# Fitting a Nanobody to the Helices and Loop of a DUF86 Protein

How do you grip a surface where greasy side chains sit among long, charged ones, right beside a loop of polar backbone? That is the problem posed by this site on an archaeal DUF86 domain-containing protein. Here a nanobody is edited step by step, and each mutant is built on and compared with the incumbent, the best design so far. Every structure and every effect on binding is computed by a predictive model, not measured.

Target: MNLKDLIREVIERGIYYEGAIILKSLAEKLHDIEKGEGDCGIIEAFEIGLLLGSLRNHLFYDEYIKLENLVLDSIEKCLLRKK

Starting nanobody: EVQLQASGGGLVQAGGSLRLSCAASGRTDSIFNVAWFRQAPGKEREFVTAIILIFGSSSYTDSVKGRFTISRDNAKNTVYLEMNSLKPEDTAVYYCATRVGKRIRFVTKPEDYDYWGQGTQVTVSS

Computed backbone of the complex, before any changes:
Amino acid sequence: MNLKDLIREVIERGIYYEGAIILKSLAEKLHDIEKGEGDCGIIEAFEIGLLLGSLRNHLFYDEYIKLENLVLDSIEKCLLRKK
Amino acid sequence: EVQLQASGGGLVQAGGSLRLSCAASGRTDSIFNVAWFRQAPGKEREFVTAIILIFGSSSYTDSVKGRFTISRDNAKNTVYLEMNSLKPEDTAVYYCATRVGKRIRFVTKPEDYDYWGQGTQVTVSS
């Protein structure tokens, strides 16, 4: 499942605006990494981690685990690309 | 405290196209979604499509999928409905609406929407 599909699932059951803002910010960072325009250094990875952690109270457990896996996959691909 | 104005309706032959506009004014920073509904004579208002502004995600009723496209122009506080391959059964008064509250989700029932524009008539001749 990709991030776009996850966002649609979240919208189908509903999310508060504050959580939507955080999710949008995280989605933008992941999109930039996927395009090769983002950075996955220590500071950027920490910021992504903070955004992910802030979503814990806005997502169902299964949604959060799916998003965590997408984040980890994106960071791993970015780090391999820098090799 | 939100005003919506739907426009762009008219008379068109079957197979034709129209573009509707829903312009928002007032407290537009509180608008998180916009929906289009339509009402044919003697029928209840029915959901057509909606867009979630923050994500740009859209949902469509089955009968319009592939023919209608909803989009946004945040700079103009305007949402558009591009209607292609129009059919006589699309004839209706079209309304745009938004709902109050911070919970973002797709909602298809008219009673769940708080602010409504005046309708714009779309007539598709056979």
């Amino acid at each position: 499942m990709n991030l776009k599909d996850l966002i649609r699932e979240v919208i189908e059951r509903g999310i508060y605006y504050e959580g939507a803002i955080i999710l949008k910010s995280l989605a933008e960072k992941l999109h930039d990494i996927e395009k090769g325009e983002g950075d996955c250094g220590i500071i950027e990875a920490f910021e992504i981690g903070l955004l992910l952690g802030s979503l814990r109270n806005h997502l169902f457990y299964d949604e959060y685990i799916k998003l965590e896996n997408l984040v980890l996959d994106s960071i791993e691909k970015c780090l391999l690309r820098k090799k | 405290e939100v005003q919506l104005q739907a426009s762009g309706g008219g008379l068109v032959q079957a197979g034709g196209s129209l573009r509707l506009s829903c312009a928002a004014s007032g407290r537009t920073d509180s608008i998180f979604n916009v929906a289009w509904f339509r009402q044919a004579p003697g029928k209840e208002r029915e959901f057509v499509t909606a867009i979630i502004l923050i994500f740009g995600s859209s949902s469509y009723t089955d009968s319009v999928k592939g023919r209608f496209t909803i989009s946004r122009d945040n700079a103009k506080n305007t949402v558009y409905l591009e209607m292609n391959s129009l059919k006589p059964e699309d004839t209706a008064v079209y309304y745009c609406a938004t709902r109050v509250g911070k919970r973002i989700r797709f909602v298809t029932k008219p009673e769940d929407y708080d602010y409504w524009g005046q309708g714009t008539q779309v007539t598709v001749s056979s």

Numbering is sequential along each chain, without an antibody scheme. The target's Ile7, Arg8 and Ile11 lie on one helix, Gly14 to Tyr16 form a loop, and Tyr17 to Lys24 lie on the next helix. The binder's CDR2 faces the helices, CDR3 follows the loop, and CDR1 touches Tyr17.

## The helical face

I104M, in CDR3, scores below the starting design. Methionine keeps isoleucine's backbone hydrogen bond with target Ile15 and its contact with Tyr17, and also reaches Ala20. The extra reach may not repay the cost of ordering a more flexible side chain.

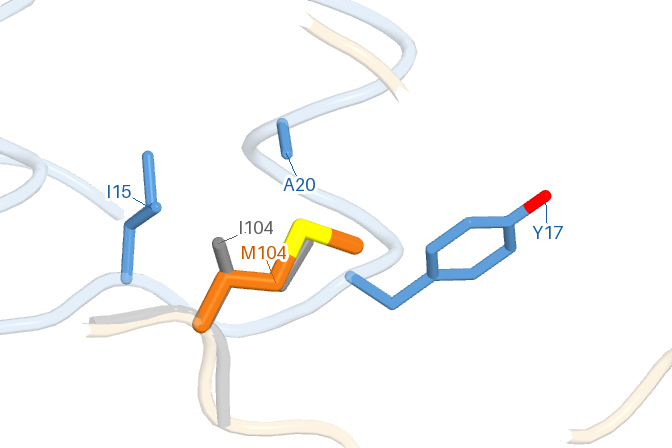
I104M beside target Ile15, Tyr17 and Ala20, with the old side chain gray, the new one orange and target residues blue. Each close-up shows one of several predicted models, with close polar atoms joined by dashes; the text goes by what most predictions agree on, which may be fewer bonds.

With F55W in CDR2, computed binding goes down sharply. The binder's Phe55 bridges the helices, touching target Ile7, Ile11, Ala20, Leu23 and Lys24. With tryptophan, the complex cannot be modelled reliably. The larger ring may simply not fit, though there are no trustworthy contacts to confirm it.

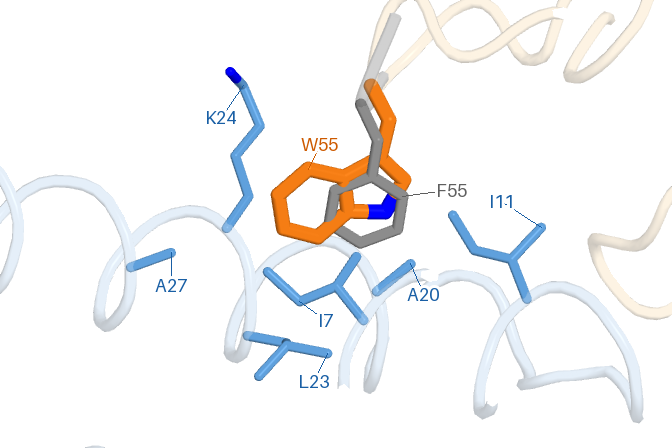
F55W among target Ile7, Ile11, Ala20, Leu23 and Lys24.

Pairing F32L in CDR1 with S57N in CDR2 has a negative predicted effect. Leucine still touches target Tyr17, while asparagine rests against Ile11, which serine only grazed. A polar amide may be a poor neighbor for that hydrocarbon, but either edit could be responsible.

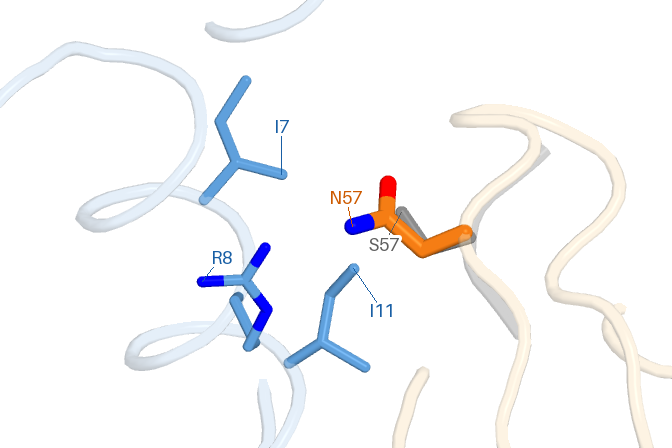
S57N near target Ile7, Arg8 and Ile11.

The CDR2 edit I54V scores below the incumbent. Isoleucine lies against target Ala20, Ile21 and Lys24, and its backbone hydrogen-bonds to Lys24. Valine, one carbon smaller, loses Ile21 and that bond, suggesting it is too short for this stretch of helix.

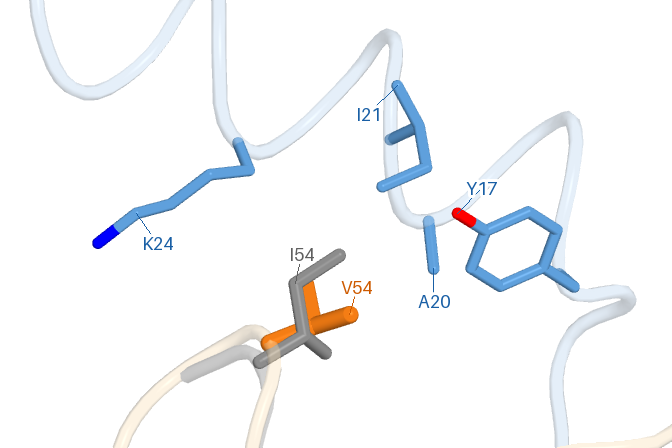
I54V facing target Tyr17, Ala20, Ile21 and Lys24.

## Around the target's Ile11

F106M, in CDR3, makes computed binding go up, and this mutant becomes the incumbent. Phenylalanine leaned on target Ile11, whereas methionine forms a backbone-to-backbone hydrogen bond with it. The binder's Arg105 also gains contact with target Arg13. A slimmer side chain plausibly lets the two backbones draw closer.

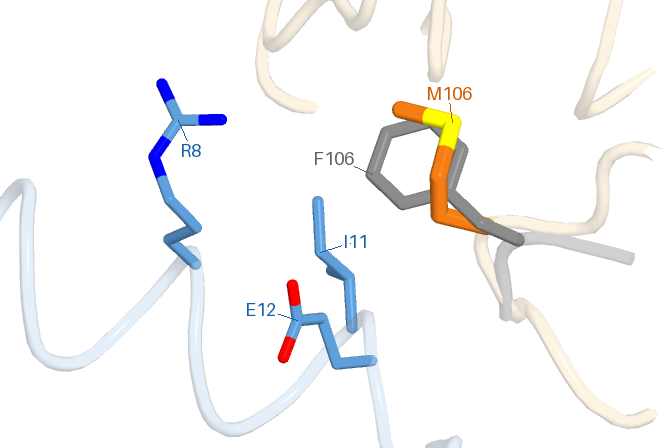
F106M alongside target Arg8, Ile11 and Glu12.

Next door, the predicted effect of R105Y is negative. In the incumbent, arginine hydrogen-bonds to the backbone of target Glu12 and touches Arg13 and Gly14; tyrosine keeps only Gly14. Free carbonyls at a helix end suit a positively charged donor, which may explain the preference.

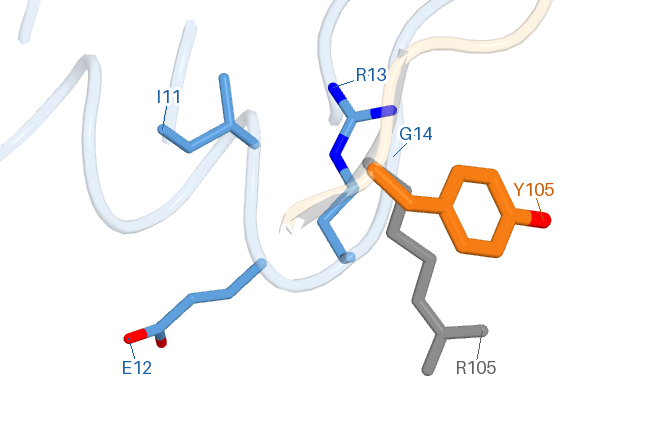
R105Y by target Glu12, Arg13 and Gly14.

Combining I52L in CDR2 with R105Y gives a mutant that scores far below the incumbent. Leucine touches target Ile11 as isoleucine did, but the tyrosine now only skims Ile11, Glu12 and Gly14. Since R105Y alone costs less, I52L appears to add harm in this setting, perhaps by shifting how CDR3 sits.

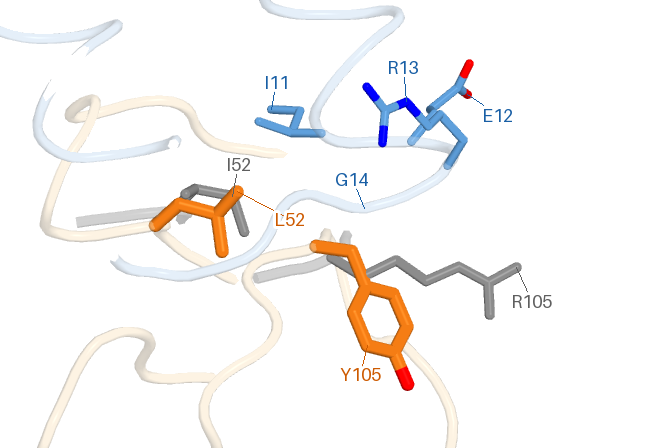
R105Y and I52L with target Ile11, Glu12, Arg13 and Gly14.

S57I has a positive predicted effect and joins Met106 in the incumbent. Where this CDR2 serine hardly reached the target, isoleucine settles against Ile7, Arg8 and Ile11. It likely covers exposed hydrocarbon on the helix, which can include the stalk of an arginine.

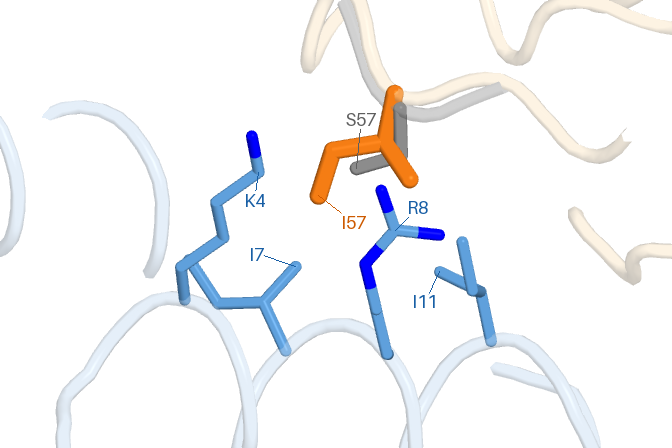
S57I against target Lys4, Ile7, Arg8 and Ile11.

## The connecting loop

R103K, in CDR3, leaves computed binding about level, so arginine stays. The arginine hydrogen-bonds to the backbone of target Arg13 and lies across Gly14 and Tyr16. Lysine drops the bond but keeps the other contacts and adds Ile15, apparently an even trade.

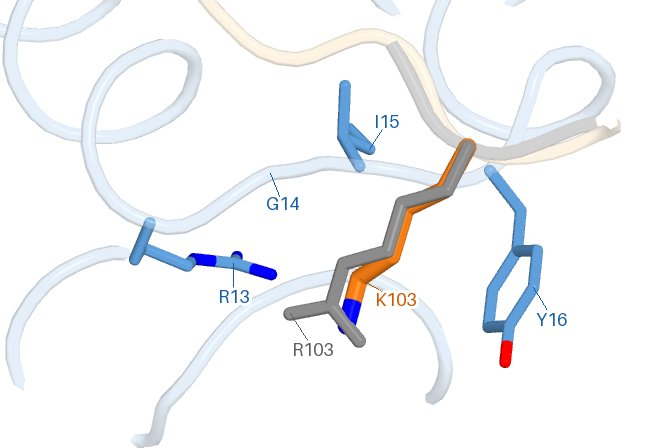
R103K over target Arg13, Gly14, Ile15 and Tyr16.

Computed binding goes down with R103G. Glycine loses the hydrogen bond too, and merely brushes target Ile15 and Tyr16. Set beside lysine, this suggests that covering the loop matters more than that particular bond, though glycine may also loosen CDR3.

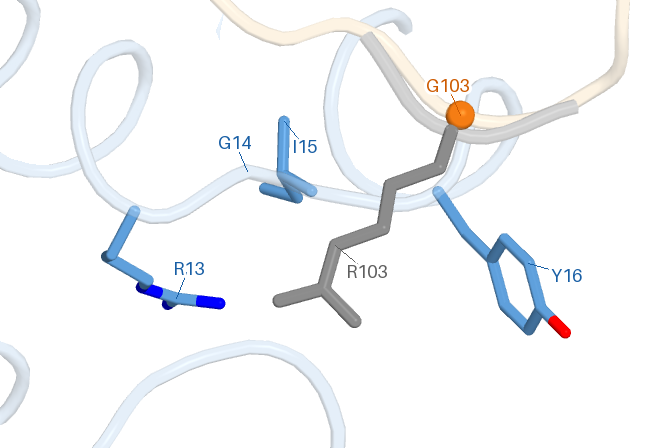
R103G with target Arg13, Gly14, Ile15 and Tyr16.

## Across helices and loop

Together, F55V and R103H have a strongly negative predicted effect. Valine retains target Ile7 and Ile11 but loses Ala20, Leu23 and Lys24, and the binder's Ile57 slips off Ile11. Histidine touches the same loop residues as lysine did. The broken bridge between the helices is therefore the likelier cause, although the edits are not tested separately.

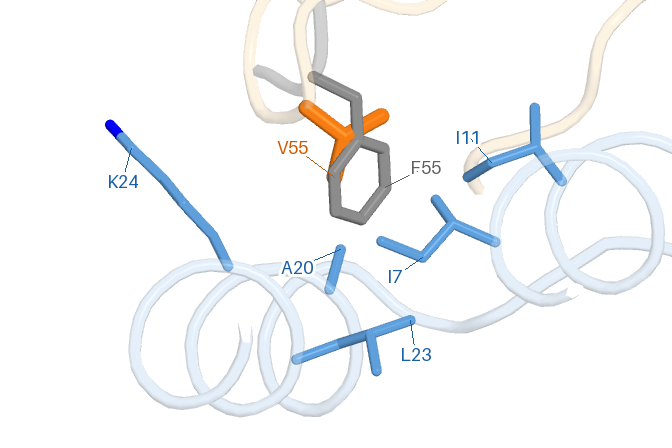
F55V among target Ile7, Ile11, Ala20, Leu23 and Lys24.

The CDR2 pair I52F and I57F scores far below the incumbent. Both rings touch target Ile11, and position 57 trades Ile7 for Lys4. Hydrogen bonds vanish elsewhere, between the binder's Ser58 backbone and target Arg8, and between its Arg105 and target Glu12. The added bulk may prop the partners apart.

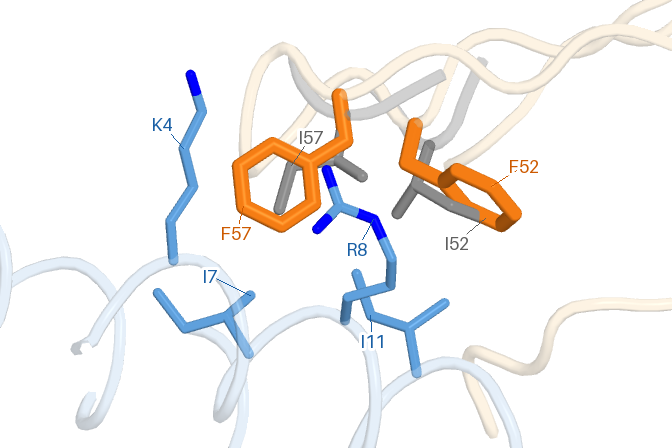
I57F and I52F near target Lys4, Ile7, Arg8 and Ile11.

With I54T and I104L, computed binding goes down steeply. Threonine keeps target Lys24 but gives up Ala20 and Ile21, while leucine holds the backbone bond with Ile15 but leaves Tyr17. The binder's Ile57 also loses target Ile11, and its Arg103 switches its hydrogen bond from Arg13 to Gly14. Both edited positions shed nonpolar contact, so both may contribute.

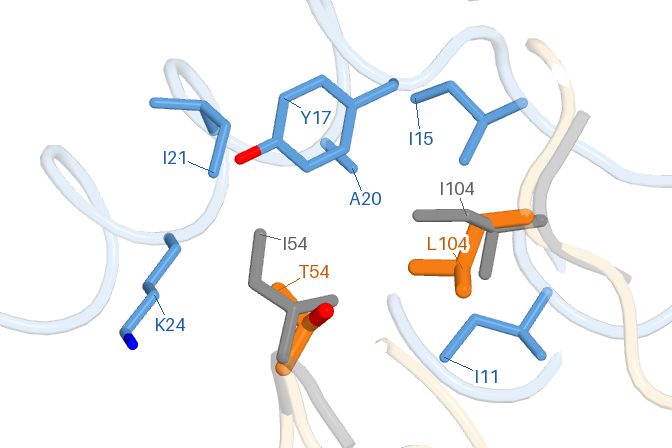
I104L and I54T with target Ile15, Tyr17, Ala20, Ile21 and Lys24.

F32L with R103M scores above the incumbent, and both edits are carried forward. Leucine preserves the contact with target Tyr17. Methionine forgoes the Arg13 bond and covers Gly14, Ile15 and Tyr16, while the binder's Ile104 now also nestles against Ile15. An uncharged chain may suit this largely nonpolar surface, but neither edit is tested alone, so the credit belongs to the pair.

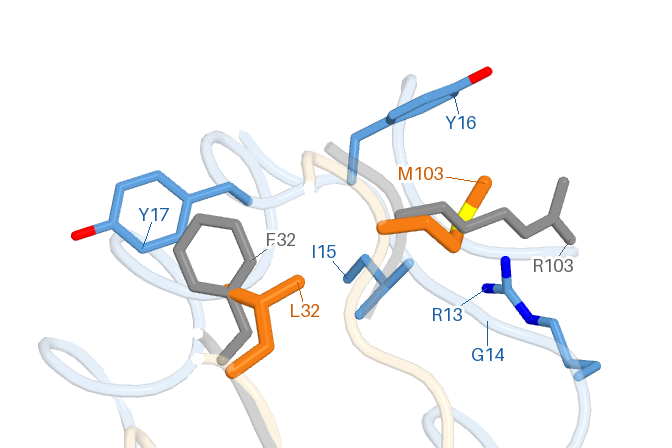
R103M and F32L beside target Gly14, Ile15, Tyr16 and Tyr17.

## Around the target's Tyr17

For I54Q, the predicted effect is negative. Glutamine touches target Tyr17 and makes a backbone hydrogen bond to Lys24, but abandons isoleucine's packing against Ala20, Ile21 and Lys24. The binder's Ile104 swaps its packing from target Ile15 to Ala20, its Ile57 leaves Lys4, and its Met106 stops resting on Ile11. As with valine and threonine, losing the fit against Ile21 may be part of the cost.

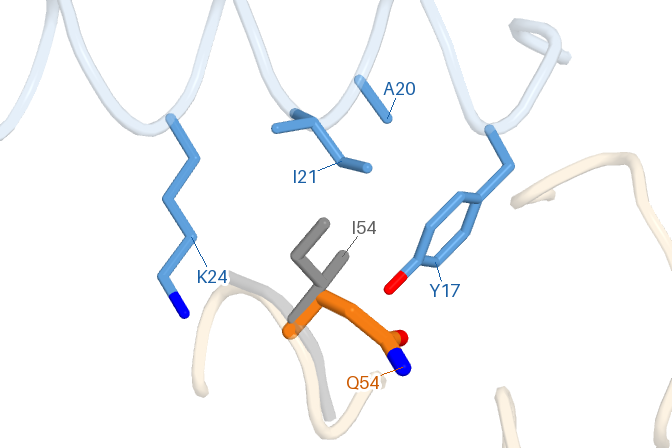
I54Q facing target Tyr17, Ala20, Ile21 and Lys24.

L32V in CDR1 with K102T in CDR3 scores about even with the incumbent, which stays. Valine has no lasting hold on the target, while threonine keeps lysine's backbone bond with Tyr17, and the binder's Ile104 gains target Ala20. Neither replaced side chain seems essential, unless opposing effects cancel.

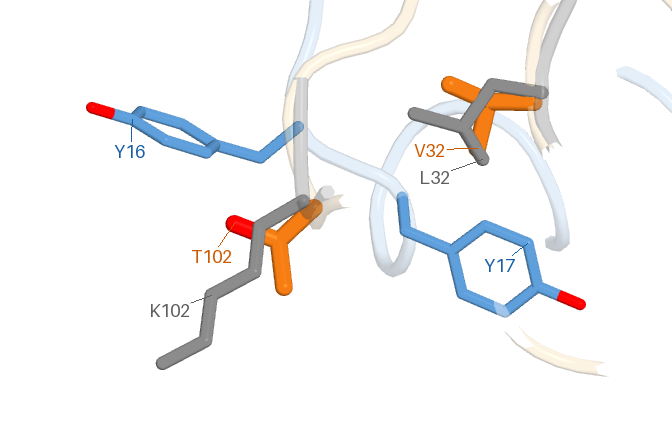
K102T and L32V near target Tyr16 and Tyr17.

## The whole interface

The best design carries F32L, S57I, R103M and F106M. It scores far above the start, and its interface is predicted with confidence.

Final nanobody: EVQLQASGGGLVQAGGSLRLSCAASGRTDSILNVAWFRQAPGKEREFVTAIILIFGISSYTDSVKGRFTISRDNAKNTVYLEMNSLKPEDTAVYYCATRVGKMIRMVTKPEDYDYWGQGTQVTVSS

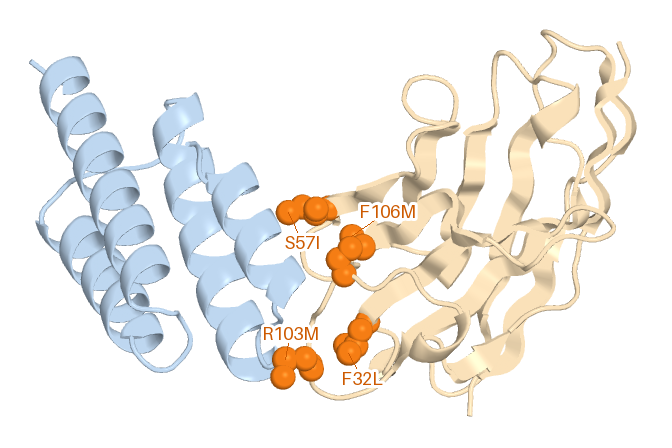
The final complex, with the target pale blue, the binder pale orange and side chains that differ from the start as orange spheres.

On the helices, the predictions favor nonpolar CDR2 side chains of closely matched size: phenylalanine at 55 to span the gap, isoleucine at 54 to reach target Ile21, and isoleucine at 57 to cover target Ile7 and Ile11. Position 52 fares best left as isoleucine.

Along the loop, they favor backbone hydrogen bonds from binder positions 102, 104 and 106, with isoleucine at 104, methionine at 106 and arginine at 105 to meet the helix end. Position 103 appears to want a long side chain but needs no charge, while 32 and 102 look more tolerant.

The predictions argue against shrinking or adding polarity at 54, removing the side chain at 103, enlarging the ring at 55, and placing new rings at 105 or at 52 and 57 together. Added hydrocarbon seems to help where it fits without disturbing the backbone hydrogen bonds between the two chains.